The target was a DUF2019 domain-containing protein: MKRAKLENMSVDQLVGRYAEVGVALEKAELMGEIGRVNRLFGQIIALERELRARGCDARLALFALYDHPSPQVRLNAAKATLGVASDAAKRVIQDIYDTESGPQALDGGMTLRFLENGVFKPD

The starting binder was a nanobody (VHH), numbered sequentially along its chain: QLQLVESGGGLVQAGGSMRLSCAASGTFTINNWGWHRQAPGKQRELVAKIWREYTTYDDSVKGRFTISRDNTKNTVYLQMNSLKVEDTAVYYCAAYKYSPTLKTYWGQGTQVTVSS

This is the structural model for those sequences.
């Protein structure tokens, strides 16, 4: 995904694409497709960077994904918003840890631990 | 099919208070709401968001504005205190629902004018 193309997308389009990539990432992780996981993760980073560059309002548009049926989409959105919506994002991650049994729950639990002990300091 | 109707706008003097309301049609509980505003010649900007009981605010309104919701009335509110001339704008409520794709529903907007 080229950076120039992201610049032309609306915030709603960026959020929609972020959700699509997150669903694909969940499937790729389940299927053990390491190369695809790496490429999809790169797309997540690029989308997060574009939303961050547009400001806090654009990052907060990811709130819309807090209720997405995919735990991977919810986890991605929550981690991306920890710096601007800490309490809400933590609730999303805690819910994933409490209710899911897959790698997203493990990732969520580790994220909460690192936040609590100060190892992870979101911005 | 979801429709949002804002109310409560109008003219107010600087330093005053105003409460906006936005009611959603339908029987579904909406947990994810926002208030946005658009001043003349500017782009629409976020004012406040609420997800369940968790709120977040644009820095320009923190401490002055409060977003809240009433699940029994399917309604979101924006309490605006210590109003400034720069708060003058058309205010829009938004509701966010994922089913089966992300859909943002917007109200028609209500004018808030703050005079000095």
């Amino acid at each position: 995904m080229k950076r120039a193309k992201l610049e032309n997308m609306s915030v709603d389009q960026l959020v929609g694409r972020y959700a699509e990539v997150g669903v694909a990432l969940e499937k790729a992780e389940l299927m053990g497709e390491i190369g695809r996981v790496n490429r999809l993760f790169g797309q997540i980073i690029a989308l997060e960077r574009e939303l961050r560059a547009r400001g806090c309002d654009a990052r907060l548009a990811l709130f819309a994904l807090y209720d997405h049926p995919s735990p991977q989409v919810r986890l991605n959105a929550a981690k991306a918003t920890l710096g601007v919506a800490s309490d809400a994002a933590k609730r999303v991650i805690q819910d994933i840890y409490d209710t899911e049994s897959g790698p997203q729950a493990l990732d969520g639990g580790m994220t909460l631990r690192f936040l609590e002990n100060g190892v992870f300091k979101p911005d | 099919q979801l429709q949002l109707v804002e109310s409560g706008g109008g003219l107010v003097q600087a330093g005053g208070s105003m409460r906006l309301s936005c009611a959603a049609s339908g029987t579904f509980t909406i947990n994810n709401w926002g208030w946005h505003r658009q001043a003349p010649g500017k782009q629409r900007e976020l004012v406040a968001k609420i997800w369940r009981e968790y709120t977040t605010y644009d820095d320009s309104v923190k401490g002055r504005f409060t977003i809240s919701r009433d699940n029994t009335k399917n309604t979101v509110y924006l309490q605006m205190n210590s109003l400034k001339v720069e708060d003058t704008a058309v205010y829009y409520c938004a509701a966010y629902k994922y089913s089966p794709t992300l859909k943002t529903y917007w109200g028609q907007g209500t004018q808030v004018t703050v005079s000095s």

All structures and outcomes here were computed predictions, not laboratory measurements.

## Design 1: N32A

Introducing N32A into the starting binder greatly decreased its predicted affinity. Asn32, in CDR1, had hydrogen bonded to the backbone of target Phe63. Alanine's side chain cannot make that bond, which may be why the binder could no longer be placed reliably.

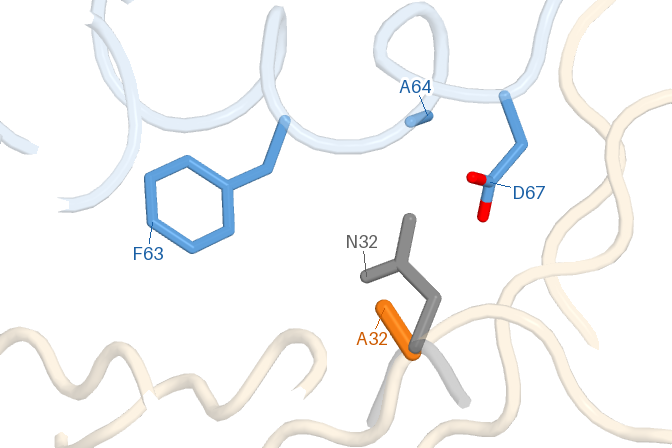
N32A overlaid on the earlier pose, with the old side chain gray, the new one orange, and target Phe63, Ala64 and Asp67 blue. Here and below, any dashes link polar atoms that lie close in one sampled model; the text counts only contacts that most of the models share.

## Design 2: R52I

The complex bearing R52I was predicted to be much looser than with the running best. Arg52, in CDR2, had formed a salt bridge with target Asp95 while lying against the like-charged target Arg91. Isoleucine gave no dependable pose, suggesting that the salt bridge outweighed any repulsion.

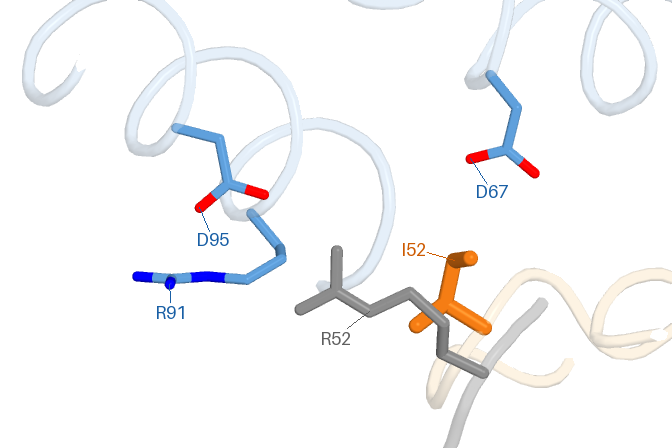
R52I overlaid on the earlier pose, with target Asp67, Arg91 and Asp95.

## Design 3: R52V, T56S and Y98M

The R52V, T56S and Y98M mutations severely compromised predicted affinity. They removed the salt bridge to target Asp95, trimmed a CDR2 side chain resting on target Leu60 and Phe63, and replaced the CDR3 tyrosine that bonded to target His68. The pose became uncertain, and the three effects could not be separated.

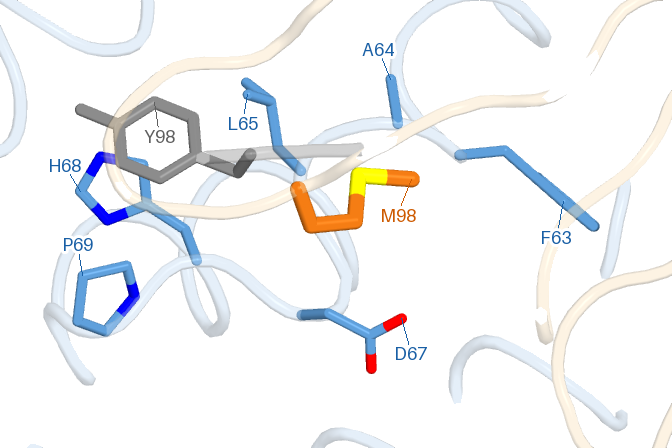
Y98M overlaid on the earlier pose, near target Asp67, His68 and Pro69.

## Design 4: T56V

When T56V was introduced, the modelled complex was tighter. Val56 in CDR2 kept threonine's contacts with target Leu60 and Phe63 and also reached Ala85. Exchanging a hydroxyl for a methyl at nearly the same size probably suited this nonpolar patch. This design became the running best.

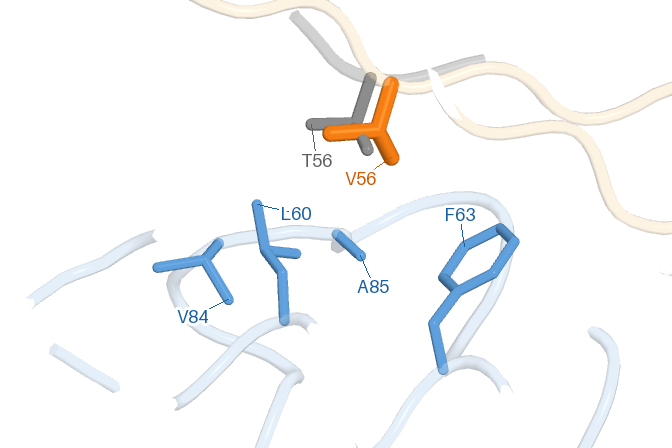
T56V with target Leu60, Phe63, Val84 and Ala85.

## Design 5: N32A

N32A, now on top of T56V, weakened predicted affinity. Ala32 rested against target Phe63 but lost asparagine's hydrogen bond to its backbone. New bonds from binder Lys49 to the target's Leu60 backbone and from binder Thr104 to target Asp12 apparently did not compensate.

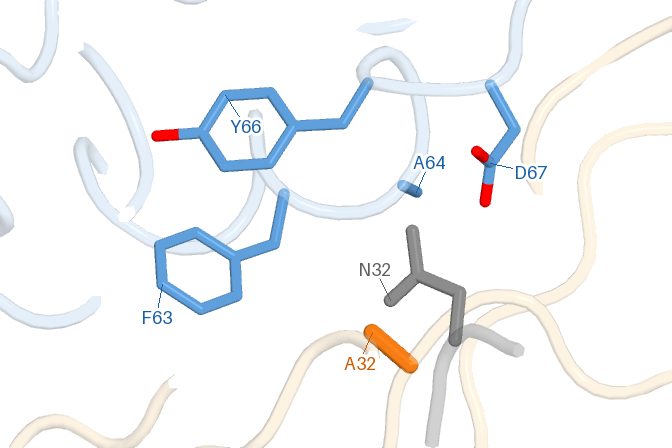
N32A with target Phe63, Ala64, Tyr66 and Asp67.

## Design 6: K49N, V56I and L102F

Introducing K49N, V56I and L102F sharply decreased predicted affinity. In CDR2, Lys49 and Val56 had both covered target Leu60 and Phe63, while Leu102 in CDR3 had touched target Val15 and Ala64. Lost reach at position 49 or added bulk at the others could have been responsible, but there was no reliable pose to distinguish them.

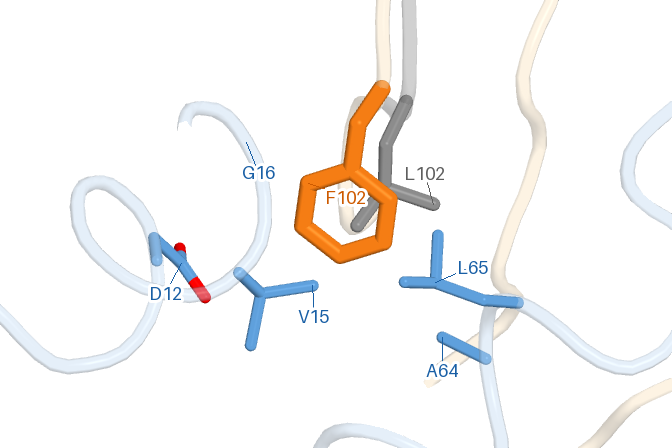
L102F near target Val15, Ala64 and Leu65.

## Design 7: N32A, Y54D and P100G

With N32A, Y54D and P100G, the complex was expected to be far looser than with the running best, and its geometry was uncertain. Besides the loss of the Asn32 bond, CDR2 lost an aromatic ring lying on target Asp87, Ala88 and Arg91, and gained a charge that Asp87 might repel. Pro100 in CDR3 had made no steady contact, though glycine could have loosened the loop.

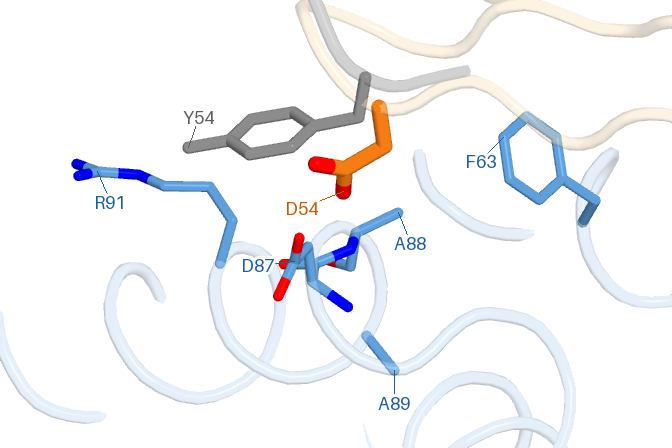
Y54D overlaid on the earlier pose, near target Asp87, Ala88 and Arg91.

## Design 8: P100K

The P100K mutation left predicted affinity about the same. Neither proline nor lysine at this CDR3 position made lasting contact with the target, which probably explained the tolerance. The mutation was not carried forward.

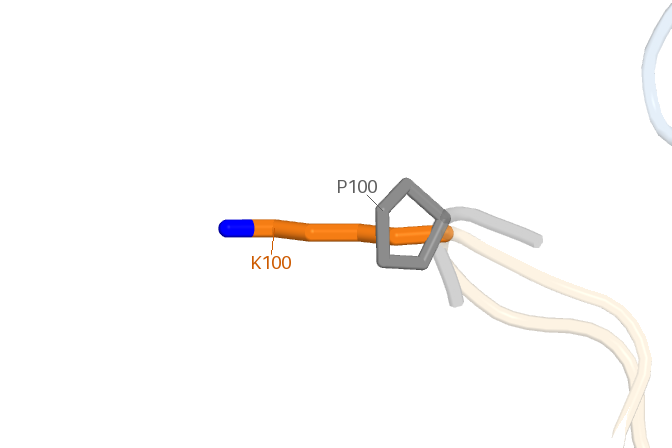
P100K, with no target residue close enough to be drawn.

## Design 9: N32S, Y96N and Y98H

When N32S, Y96N and Y98H were introduced, the modelled complex was much tighter. Ser32 lay against target Phe63, and neighboring binder Asn31 took over the bond to its backbone. In CDR3, Asn96 kept the contact with target Ala64. Whereas Tyr98 had rested on target His68 and Pro69, His98 hydrogen bonded to target Asp67, as did binder Ser99.

Binder Trp51 lost its hold on Asp67, and binder Val56 its contact with Phe63. The new polar network seemed to outweigh these losses, although no single mutation could be credited. All three were carried forward.

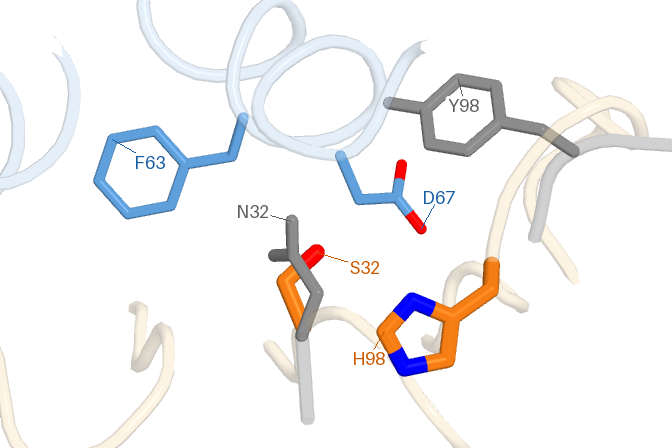
Y98H and N32S with target Phe63 and Asp67, the old binder overlaid on the new pose.

## Design 10: N96Y, K97R and H98Y

Together, N96Y, K97R and H98Y greatly weakened predicted affinity. Tyr96 still touched target Ala64, Tyr98 returned to target His68 and Pro69, and binder position 97 made no steady contact before or after. Binder Trp51 regained target Asp67, but binder Asn31 and Ser32 lost target Phe63, and the binder's Ser99 backbone released Asp67. Undoing much of the new network probably accounted for the drop.

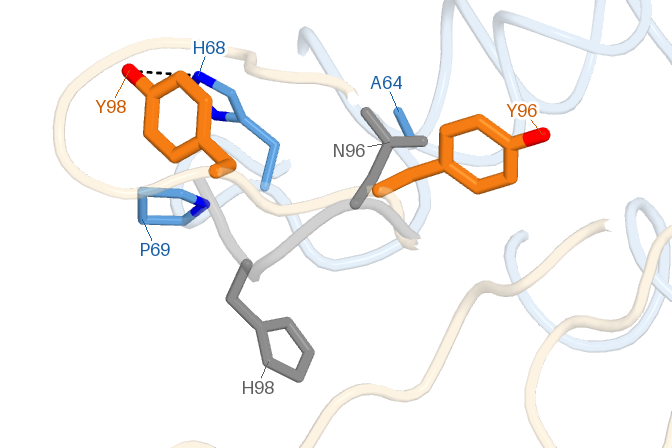
H98Y and N96Y with target Ala64, His68 and Pro69, the old binder overlaid on the new pose.

## Design 11: H98Y

Introducing H98Y alone increased predicted affinity. Tyr98 lay against target Asp67 without histidine's hydrogen bond. Binder Asn31 and Trp51 bonded to Asp67 in place of Ser99, and Asn31 also touched target Ala64.

This design became the running best. It implied that the loss in design 10 involved N96Y, K97R or both, perhaps because a large residue at position 96 changed where Tyr98 could sit.

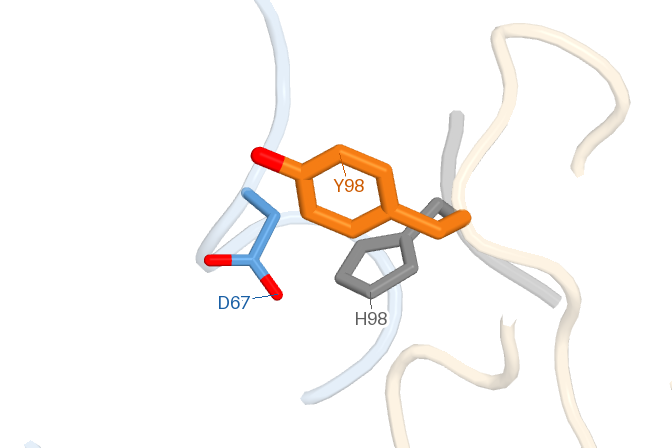
H98Y with target Asp67.

## Design 12: S32V

The complex bearing S32V was predicted to be about as tight as with the running best. Valine touched target Phe63 as serine had. Binder Asn31 lost its contacts with target Phe63 and Ala64, possibly offset by a new bond from binder Lys49 to the backbone of target Leu60. Ser32 was retained.

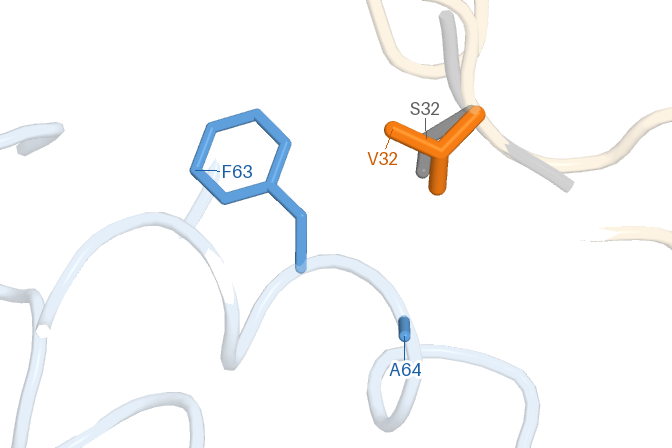
S32V with target Phe63 and Ala64.

## Design 13: W51R, R52E and K103H

The W51R, R52E and K103H mutations badly compromised predicted affinity and left no trustworthy pose. Trp51 in CDR2 had nestled among target Phe63, Tyr66, Asp67, Ala88, Arg91 and Val92, a partly nonpolar site unlikely to suit arginine. Glu52 put a like charge where the salt bridge to target Asp95 had been. Lys103 in CDR3 had only grazed target Asp12, so the CDR2 mutations were the likelier causes, though neither was isolated.

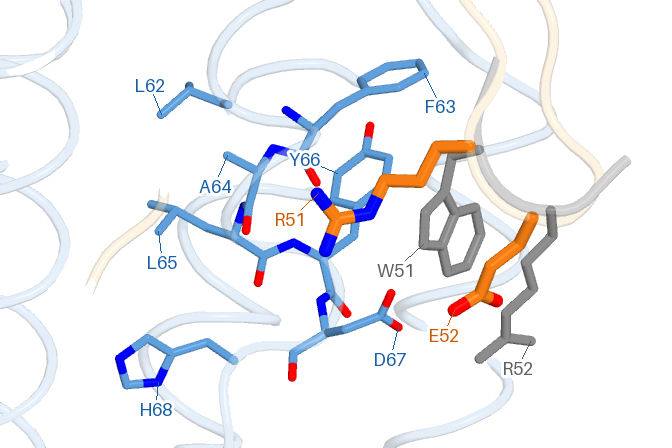
W51R and R52E overlaid on the earlier pose, near target Phe63, Tyr66 and Asp67.

## Design 14: N31D, S32T and K49R

When N31D, S32T and K49R were introduced, the predicted complex was far weaker, with no well-defined pose. Asn31 had bonded to target Asp67 and the Phe63 backbone, whereas aspartate's side chain cannot donate those bonds and might repel Asp67. The larger side chains at binder positions 32 and 49, both previously against Phe63, may also have contributed.

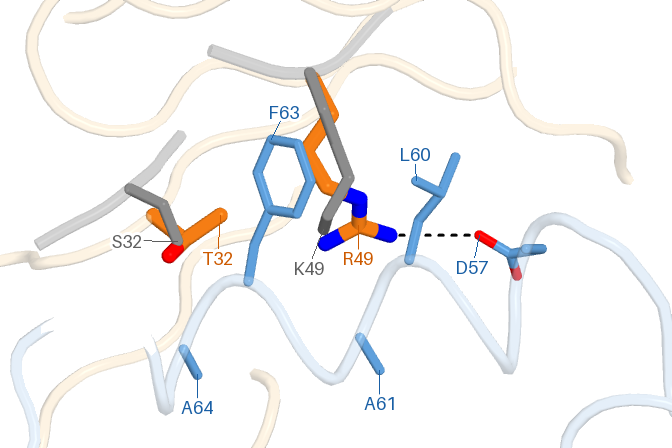
K49R and S32T near target Leu60, Phe63 and Ala64.

## Design 15: S32M

S32M greatly weakened predicted affinity. Methionine extended serine's contact with target Phe63 to Ala64, while binder Asn31 lost both residues. The long side chain may have crowded its neighbor, but valine had cost Asn31 the same contacts without penalty, so those losses alone did not explain the drop.

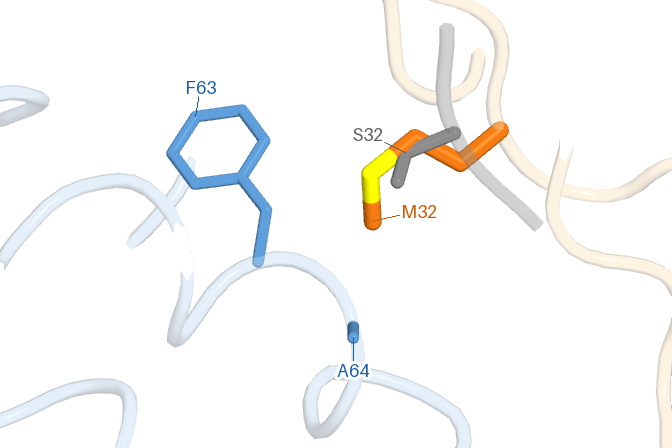
S32M with target Phe63 and Ala64.

## Design 16: W51F

Introducing W51F steeply decreased predicted affinity, and the binder's placement became unreliable. Although aromatic, phenylalanine is smaller than tryptophan and lacks the ring NH that can bond to target Asp67. An aromatic ring alone appeared insufficient for this site.

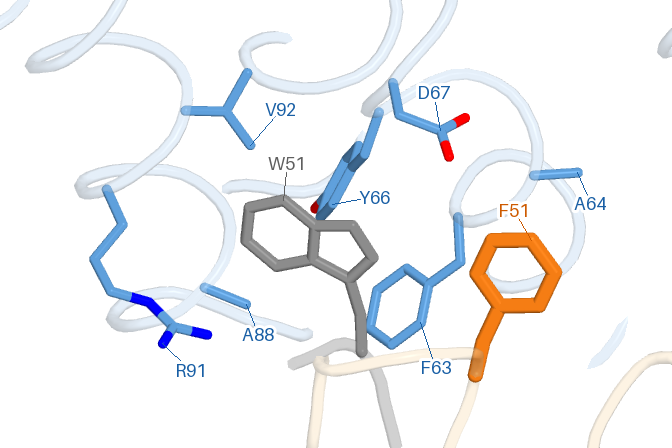
W51F with target Phe63, Tyr66, Asp67, Ala88, Arg91 and Val92.

## Design 17: N31G

The complex bearing N31G was predicted to be looser than with the running best. Glycine gave up the CDR1 hydrogen bonds to target Phe63 and Asp67 and only brushed the latter. Binder Ser32 also lost Phe63, and binder Thr104 its backbone bond to target Asp12. New contacts from binder Pro100 and Leu102 to target Pro69 and Ala19, respectively, apparently fell short of replacing them.

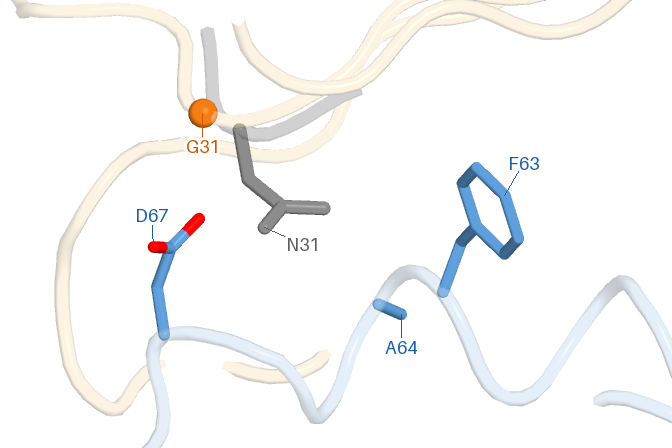
N31G with target Phe63, Ala64 and Asp67.

## Design 18: N31K

The N31K mutation severely compromised predicted affinity. Lysine lay against target Asp67 but formed neither a salt bridge nor asparagine's hydrogen bonds, and the binder's Thr104 backbone again lost target Asp12. The placement of a short amide seemed to matter more here than an opposite charge.

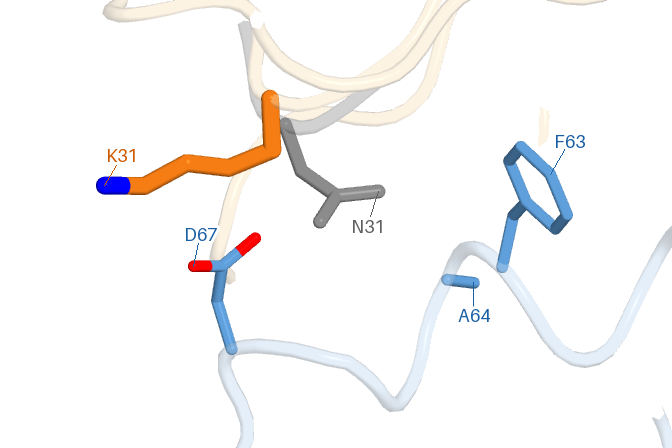
N31K with target Phe63, Ala64 and Asp67.

## Design 19: W51V

When W51V was introduced, the modelled complex was much weaker and had no convincing pose. Valine is nonpolar but could hardly span the target from Phe63 to Val92, and its side chain cannot bond to target Asp67. As with phenylalanine, lost size and lost hydrogen bonding were both plausible causes.

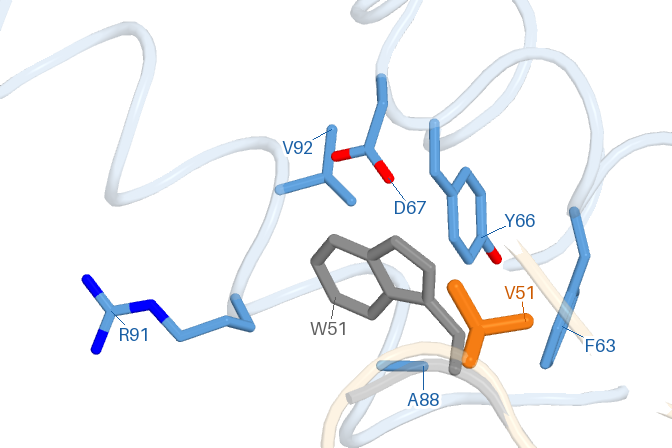
W51V overlaid on the earlier pose, near target Phe63, Tyr66, Asp67 and Val92.

## What the predictions favored

The overall best was design 11, which differed from the start by N32S, T56V and Y96N: QLQLVESGGGLVQAGGSMRLSCAASGTFTINSWGWHRQAPGKQRELVAKIWREYTVYDDSVKGRFTISRDNTKNTVYLQMNSLKVEDTAVYYCAANKYSPTLKTYWGQGTQVTVSS

Its interface was modelled with confidence, and it was predicted to bind far more tightly than the starting binder.

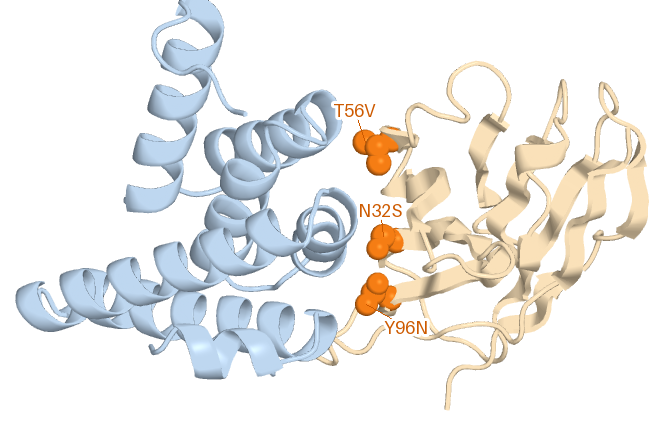
The final complex, with the target pale blue, the binder pale orange and the side chains that differ from the start as orange spheres.

The predictions favored a binder that covered the target's nonpolar surface around Leu60, Phe63 and Ala88 with CDR2. That meant tryptophan at position 51 for broad contact and a bond to target Asp67, arginine at 52 to pair with target Asp95, and a compact nonpolar valine at 56. Binder Lys49 and Tyr54 added packing, as did Leu102 in CDR3, but these were changed only in combinations. Framework Leu46 and CDR3 Thr104 contacted target Asp57 and Asp12, respectively, and were never varied.

Around target Asp67 and the Phe63 backbone, the predictions favored a short, neutral hydrogen bond donor, asparagine, at binder position 31, beside a small residue such as serine or valine at 32. Tyrosine was preferred to histidine at 98 when position 96 was asparagine. They disfavored shrinking Trp51, removing the positive charge at 52, placing glycine or lysine at 31, and replacing Asn32 with alanine or Ser32 with methionine. Acidic residues near the target's aspartates also looked worth avoiding, although they appeared only alongside other mutations.